Q: What surface does this minibinder cover on its target, NADPH-dependent 7-cyano-7-deazaguanine reductase?

Target sequence: MTGIREGEKELSLLGSKTEYRNDYAPEVLEAFTNKHQENDYWVRFNCPEFTSLCPITGQPDFATIYINYIPDVKMVESKSLKLYLFSFRNHGAFHEDCVNIIMKDLIALMQPRYIEVWGDFTPRGGISIVPFCNYGKPGSRYELLAEKRMETHH

Starting binder: QESPQSRWLRSLANSFFNGDDDGFAGIAEDDEFRAYIIKVLDYISKSEDPRDRDLARRLRDALEAQ

The two are predicted to dock like this:
Amino acid sequence: MTGIREGEKELSLLGSKTEYRNDYAPEVLEAFTNKHQENDYWVRFNCPEFTSLCPITGQPDFATIYINYIPDVKMVESKSLKLYLFSFRNHGAFHEDCVNIIMKDLIALMQPRYIEVWGDFTPRGGISIVPFCNYGKPGSRYELLAEKRMETHH
Amino acid sequence: QESPQSRWLRSLANSFFNGDDDGFAGIAEDDEFRAYIIKVLDYISKSEDPRDRDLARRLRDALEAQ
């Protein structure tokens, strides 16, 4: 990252701290190349530190976000994913909207063979909401996987 | 069963007290993010769950001691 000498003030000084975004920021997502494209394998993220504002009350909601995917050519870089998820903290979206937005952004980033995103959100009024969405590449066996996972997810 | 609020709080506290990973590095150094976390901790401090209230208060005090 540095292309630097010491007479020049370092870009590392400008970028050395984690820069948290105040608002929804899909542009922070980064991807890298999958070195094992010949294999199907699961990558799972358990993200217990998700918060977002309730669009009705303006109060924080809490969730664990679960992301499972089978990579194709690209994989999401985990530090960028964490920063991206933190960018939702001031975003006033409904729970099911959050998981769908996350899935769409990750599909746009890395075009996985299969992805599912779901969340376990703090109950409101005694109702626990656990939205689940998934996607398999159209015309592929991963579409069939998506149907099966929808039937078996609990 | 641990609620999503309790899980969030425990995960944040573990990262802060027991060692940072890259995702929580600099919480105390980013003024907007730190202020947001304190606001959320103030919200949890009013929770009906006494363990959540206690942990939220401890974490808030540690962040403000910076």

A: It covers a stretch of strands, a neighbouring helix and nearby loops. Binder helix 1 lies against target E49, T51, F62 and D120. Helix 3 runs from target Y20, F86 and R89 across to P60 and F62, while helix 2 and the loop before it reach target K79, K82 and F86. All structures and binding effects here are computed, not measured.

Q: What does R7K+D30N do to the binder?

A: This variant is expected to be a stronger binder and becomes the parent, on which further replacements are made. In helix 1, R7 touches target P48, hydrogen-bonds to T64 and forms a salt bridge with D120; K7 instead hydrogen-bonds to target Y66. Loop residue 30 stays against target Y20. These contacts don't explain the gain, and neither replacement can be credited alone.

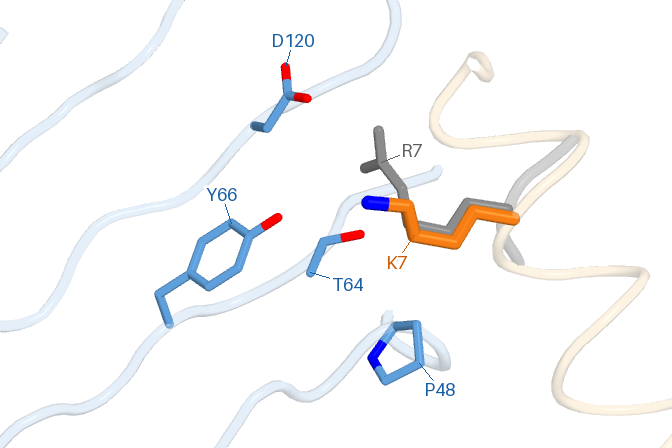
R7K is shown with the old side chain gray, the new one orange, and target P48, T64, Y66 and D120 blue. Here and below, any dashes link polar atoms that lie close in one sampled model; a bond that most other predictions lack is treated as absent in the text.

Q: What about E32Q+Y36T, in helix 3?

A: A weaker binder is expected, so the parent stays. E32 touches target N22, pairs with R89 and hydrogen-bonds to N90, whereas neutral Q32 only grazes the target. T36 still meets target L53 and R89 but loses tyrosine's hydrogen bonds to the S52 and L53 backbone, probably for lack of reach.

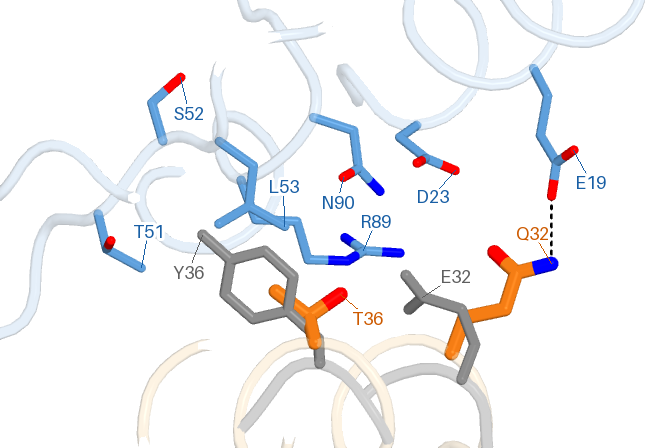
E32Q+Y36T is shown near target S52, L53, R89 and N90.

Q: And Y36Q+V40M?

A: It is expected to bind more weakly. Q36 hydrogen-bonds to target R89 but leaves the strand at T51 to L53. M40, a turn along, keeps target P60 and trades F62 for T51. Binder E32 also loses its bonds to target R89 and N90, so several losses could contribute.

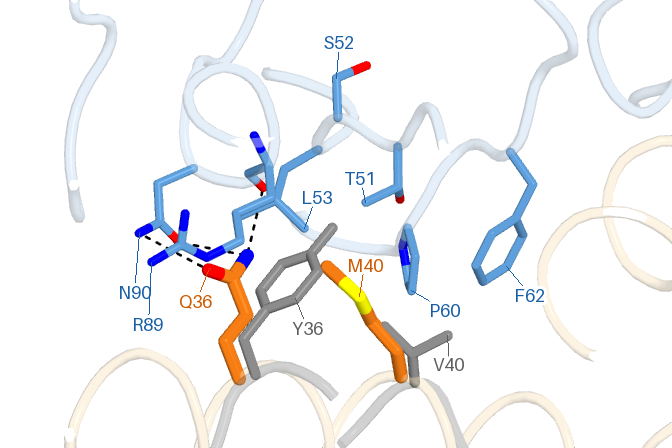
Y36Q+V40M appears with target T51, P60, F62 and R89.

Q: How does Q5I+E32S fare?

A: It is expected to be a far weaker binder. I5 in helix 1 touches target F62, as glutamine does. S32 hydrogen-bonds to target N22 but gives up R89 and N90. Losing glutamate's charge and length may matter, though the contacts don't explain so large a drop.

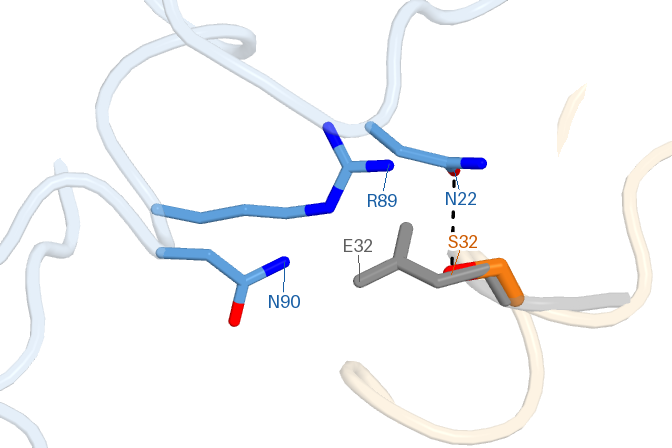
E32S is shown with target N22, R89 and N90.

Q: What comes of N30D+I44V?

A: Expected binding is about the same, and the parent is kept. D30 adds a hydrogen bond to the backbone of target Y20, and the smaller V44 in helix 3 still reaches target F62. Binder E32 swaps its bonds to target R89 and N90 for one to N22, so losing that salt bridge doesn't always bring a net cost.

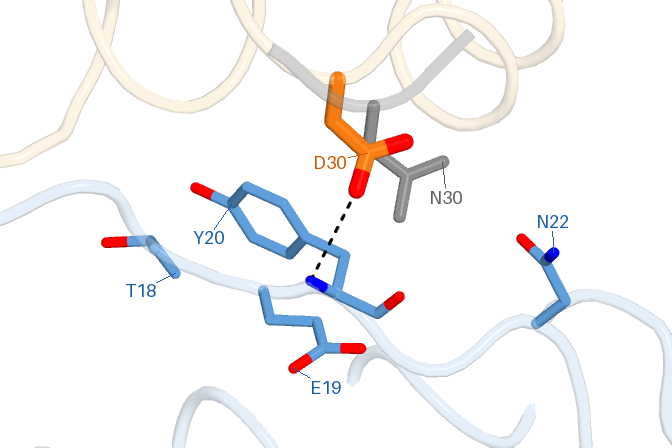
N30D appears beside target T18, E19, Y20 and N22.

Q: What about E32A+Y36W?

A: This variant is expected to be a weaker binder. A32 has no lasting contact with the target. W36 touches target T51 and R89 and hydrogen-bonds to N90, but the bonds to the S52 and L53 backbone disappear.

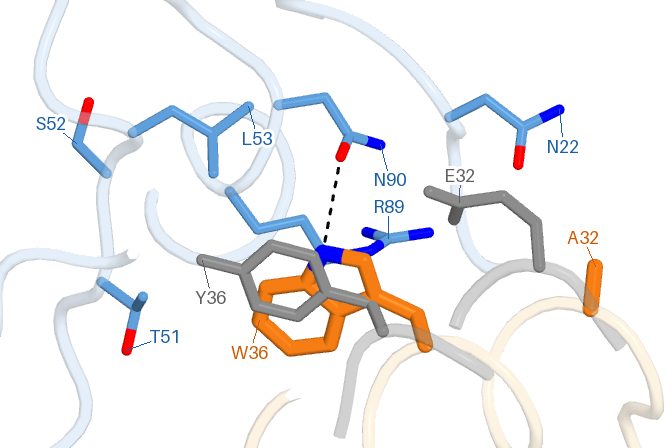
E32A+Y36W is shown among target N22, T51, R89 and N90.

Q: And N30W alone?

A: Weaker binding is expected. W30 lies against target E19 as well as Y20, but nearby binder E32 loses target N22, R89 and N90. The bulky ring in this loop may unsettle the start of helix 3.

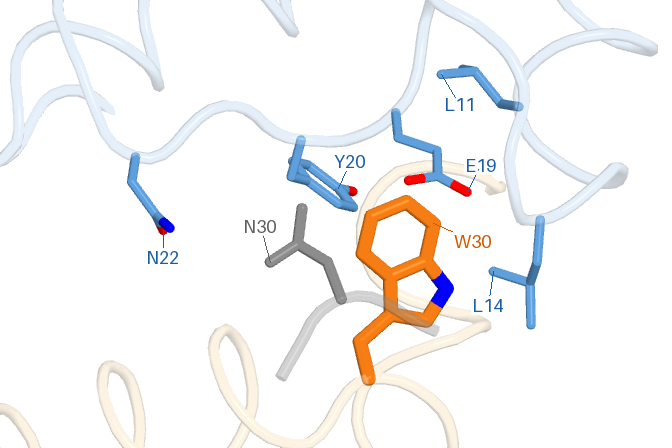
N30W appears with target E19, Y20 and N22.

Q: What does E29I+F33I do?

A: It gives what is expected to be a weaker binder. Position 29 in helix 2 loses only a glancing contact with target K17. In helix 3, F33 sits among target Y20, F86 and R89, while I33 misses R89. A flat aromatic ring plausibly fits those rings and the arginine better than a branched side chain.

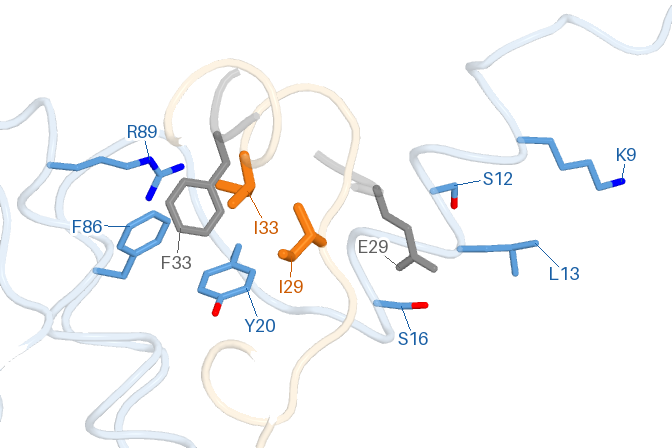
E29I+F33I is shown with target residues including Y20, F86 and R89.

Q: How does Y36W fare by itself?

A: It too is expected to be a weaker binder. Tryptophan again gains a hydrogen bond to target N90 and loses S52 and L53. Binder K7 and E32 lose their hydrogen bonds to target Y66 and N90, respectively. Aromatic character alone seems insufficient here; tyrosine's size and hydroxyl probably matter.

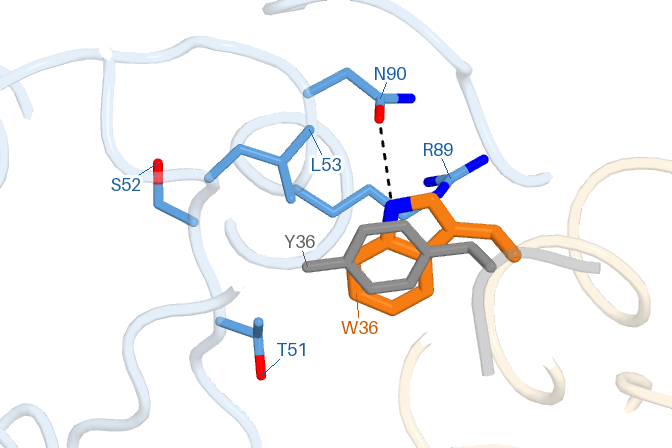
Y36W appears beside target T51, S52, L53, R89 and N90.

Q: And N30L+E32Q?

A: The expectation is a weaker binder. L30 no longer rests on target Y20, and Q32 exchanges target N22, R89 and N90 for a faint touch on T18. Glutamine has glutamate's length but no charge to attract arginine. New contacts elsewhere, including binder Y36 with target F86, apparently don't compensate.

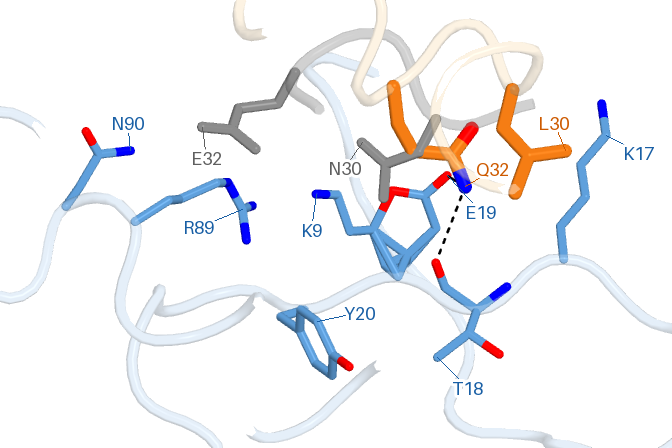
N30L+E32Q is shown near target T18, Y20, R89 and N90.

Q: What happens with P4Q+I44V?

A: No real change in binding is expected, so neither is kept. Q4 in helix 1 gains hydrogen bonds to target T64 and D120 but loses F121. V44 only brushes target F62, and binder K7 loses its bond to target Y66. Gains and losses may cancel.

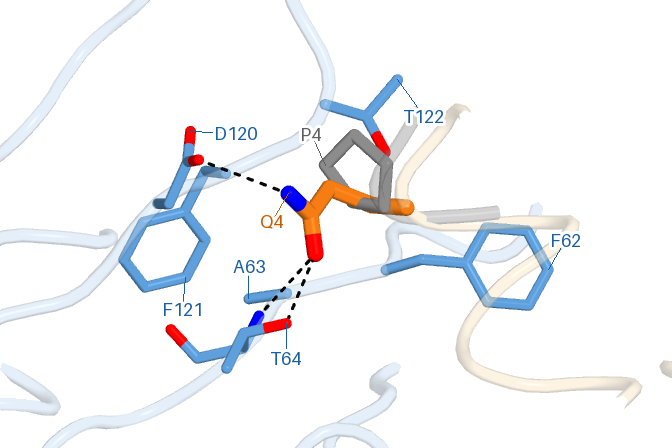
P4Q appears with target F62, T64, D120 and F121.

Q: What about G26N+E32D?

A: This is expected to be a weaker binder. N26 in helix 2 makes fuller contact with target Y20, but D32 loses target R89 and N90 and hardly reaches N22. Aspartate keeps the charge on a shorter chain, suggesting that reach matters too, although G26N could share the blame.

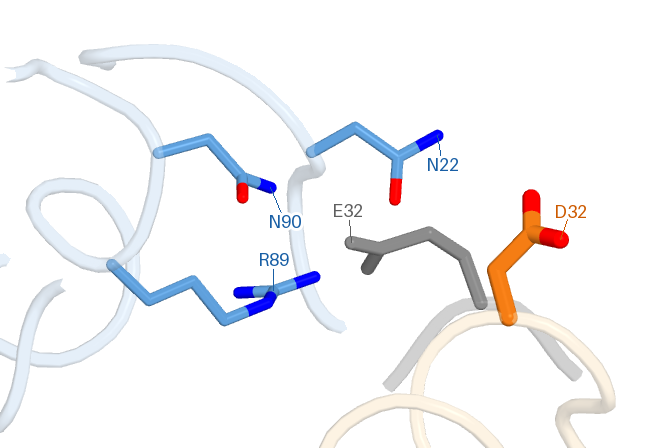
E32D is shown beside target N22, R89 and N90.

Q: And D20S+Y36M?

A: Binding is expected to weaken. Binder loop residue D20 forms a salt bridge with target K82, which serine cannot make. M36 touches target L53 and R89 but has no hydroxyl for the strand backbone. Binder E32 also loses its bonds to target R89 and N90.

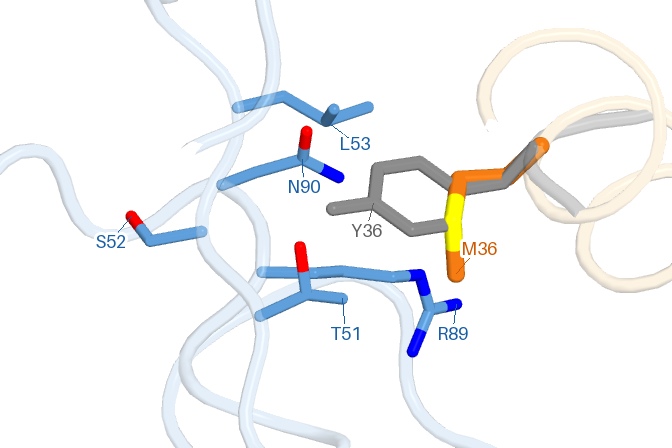
Y36M appears with target T51, S52, L53 and R89.

Q: What does I27A do, in helix 2?

A: The variant is expected to be a stronger binder and becomes the parent, with R7K+D30N retained. Isoleucine only skims target Y20, whereas alanine settles against it, perhaps because a small side chain lets the helix approach. Binder D22 gains a backbone hydrogen bond to target K82. Some contacts go, including the bond from binder W8 to the backbone of target E49.

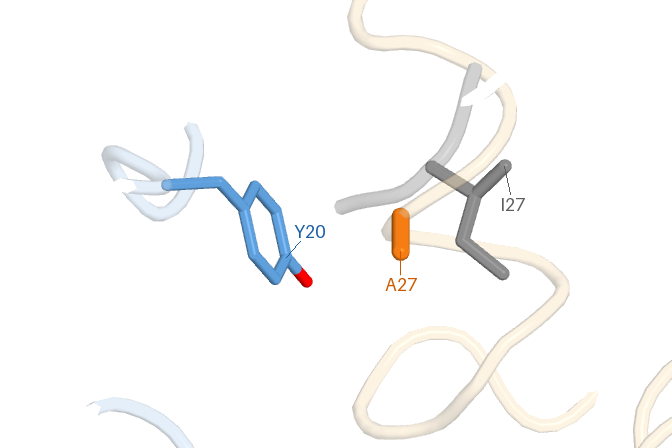
I27A is shown beside target Y20.

Q: How does F33E+Y36Q compare with that parent?

A: A far weaker binder is expected. In this parent, F33 lies among target Y20, F86 and R89, and Y36 hydrogen-bonds to target T51 and the R89 backbone. The variant cannot be placed reliably, so its contacts are unknown. Removing both rings and putting a charge into an aromatic patch is a plausible cause.

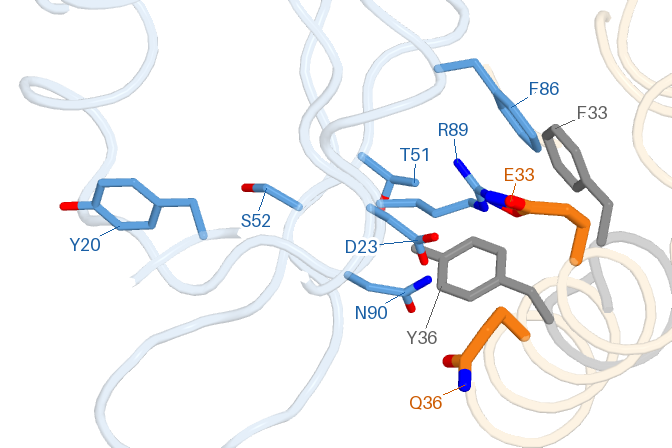
F33E+Y36Q appears with target Y20, T51, F86 and R89.

Q: And P4A?

A: It is expected to bind about as well, leaving the parent unchanged. Alanine keeps target F62 and A63 while dropping D120, F121 and T122, which suggests those extra proline contacts add little.

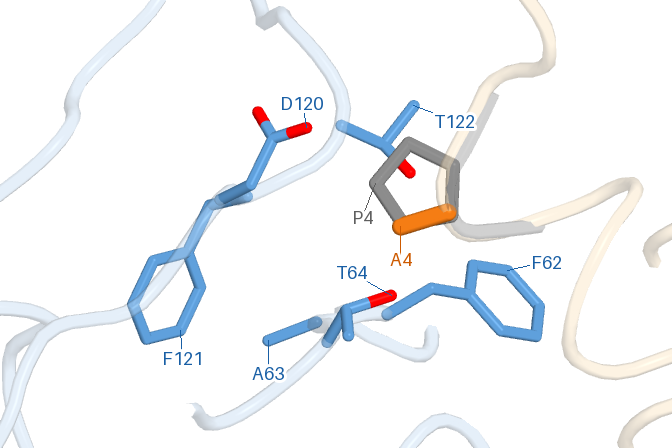
P4A is shown with target F62, A63, D120, F121 and T122.

Q: What about P4D+A27L?

A: This variant is expected to be a much weaker binder, and its position on the target is uncertain. Aspartate might be repelled by target D120, which proline touches, and leucine restores bulk where alanine meets target Y20. Either or both could be responsible.

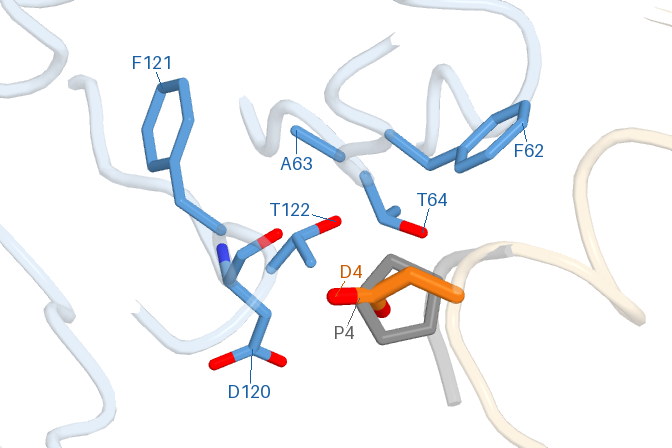
P4D appears near target F62, A63 and D120.

Q: What does N30D+K39F do?

A: It is expected to be a stronger binder and becomes the parent. K39 in helix 3 scarcely meets target G58, while F39 rests on target P60, whose ring suits an aromatic partner. D30 stays against target Y20. The new nonpolar contact is a plausible explanation, but no variant isolates K39F.

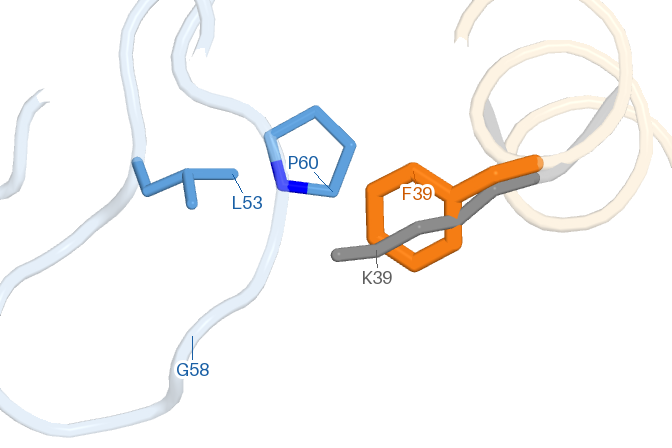
K39F is shown with target L53, G58 and P60.

Q: Which design is best overall?

A: That last parent, which carries R7K+I27A+K39F, with position 30 back to aspartate. It is expected to be a far stronger binder than the start, and its interface is confidently predicted.

Final binder: QESPQSKWLRSLANSFFNGDDDGFAGAAEDDEFRAYIIFVLDYISKSEDPRDRDLARRLRDALEAQ

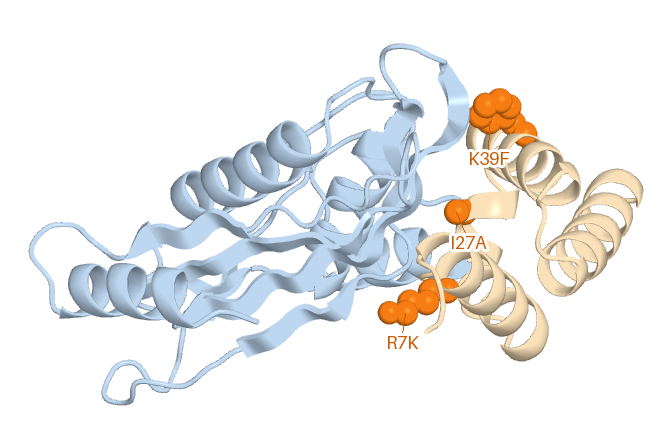
The final complex has the target pale blue, the binder pale orange, and side chains that differ from the start as orange spheres.

Q: What does this target want from a binder?

A: The predictions favor a helix 3 with glutamate at 32 for target R89 and N90, phenylalanine at 33 for target Y20, F86 and R89, and tyrosine at 36 to hydrogen-bond with the target strand around T51. Only at 36 does a lone replacement support the preference.

They also favor nonpolar cover for target P60 and F62, supplied by binder F39, V40, Y43 and I44 alongside W8, though W8 and Y43 are never varied. Small alanine is preferred to isoleucine at 27, facing target Y20. Binder position 30 accepts aspartate or asparagine, and position 4 tolerates alanine or glutamine.

The predictions argue against shortening or neutralizing E32, replacing F33 or Y36, and putting tryptophan at 30. They also disfavor an acid at 4 combined with renewed bulk at 27.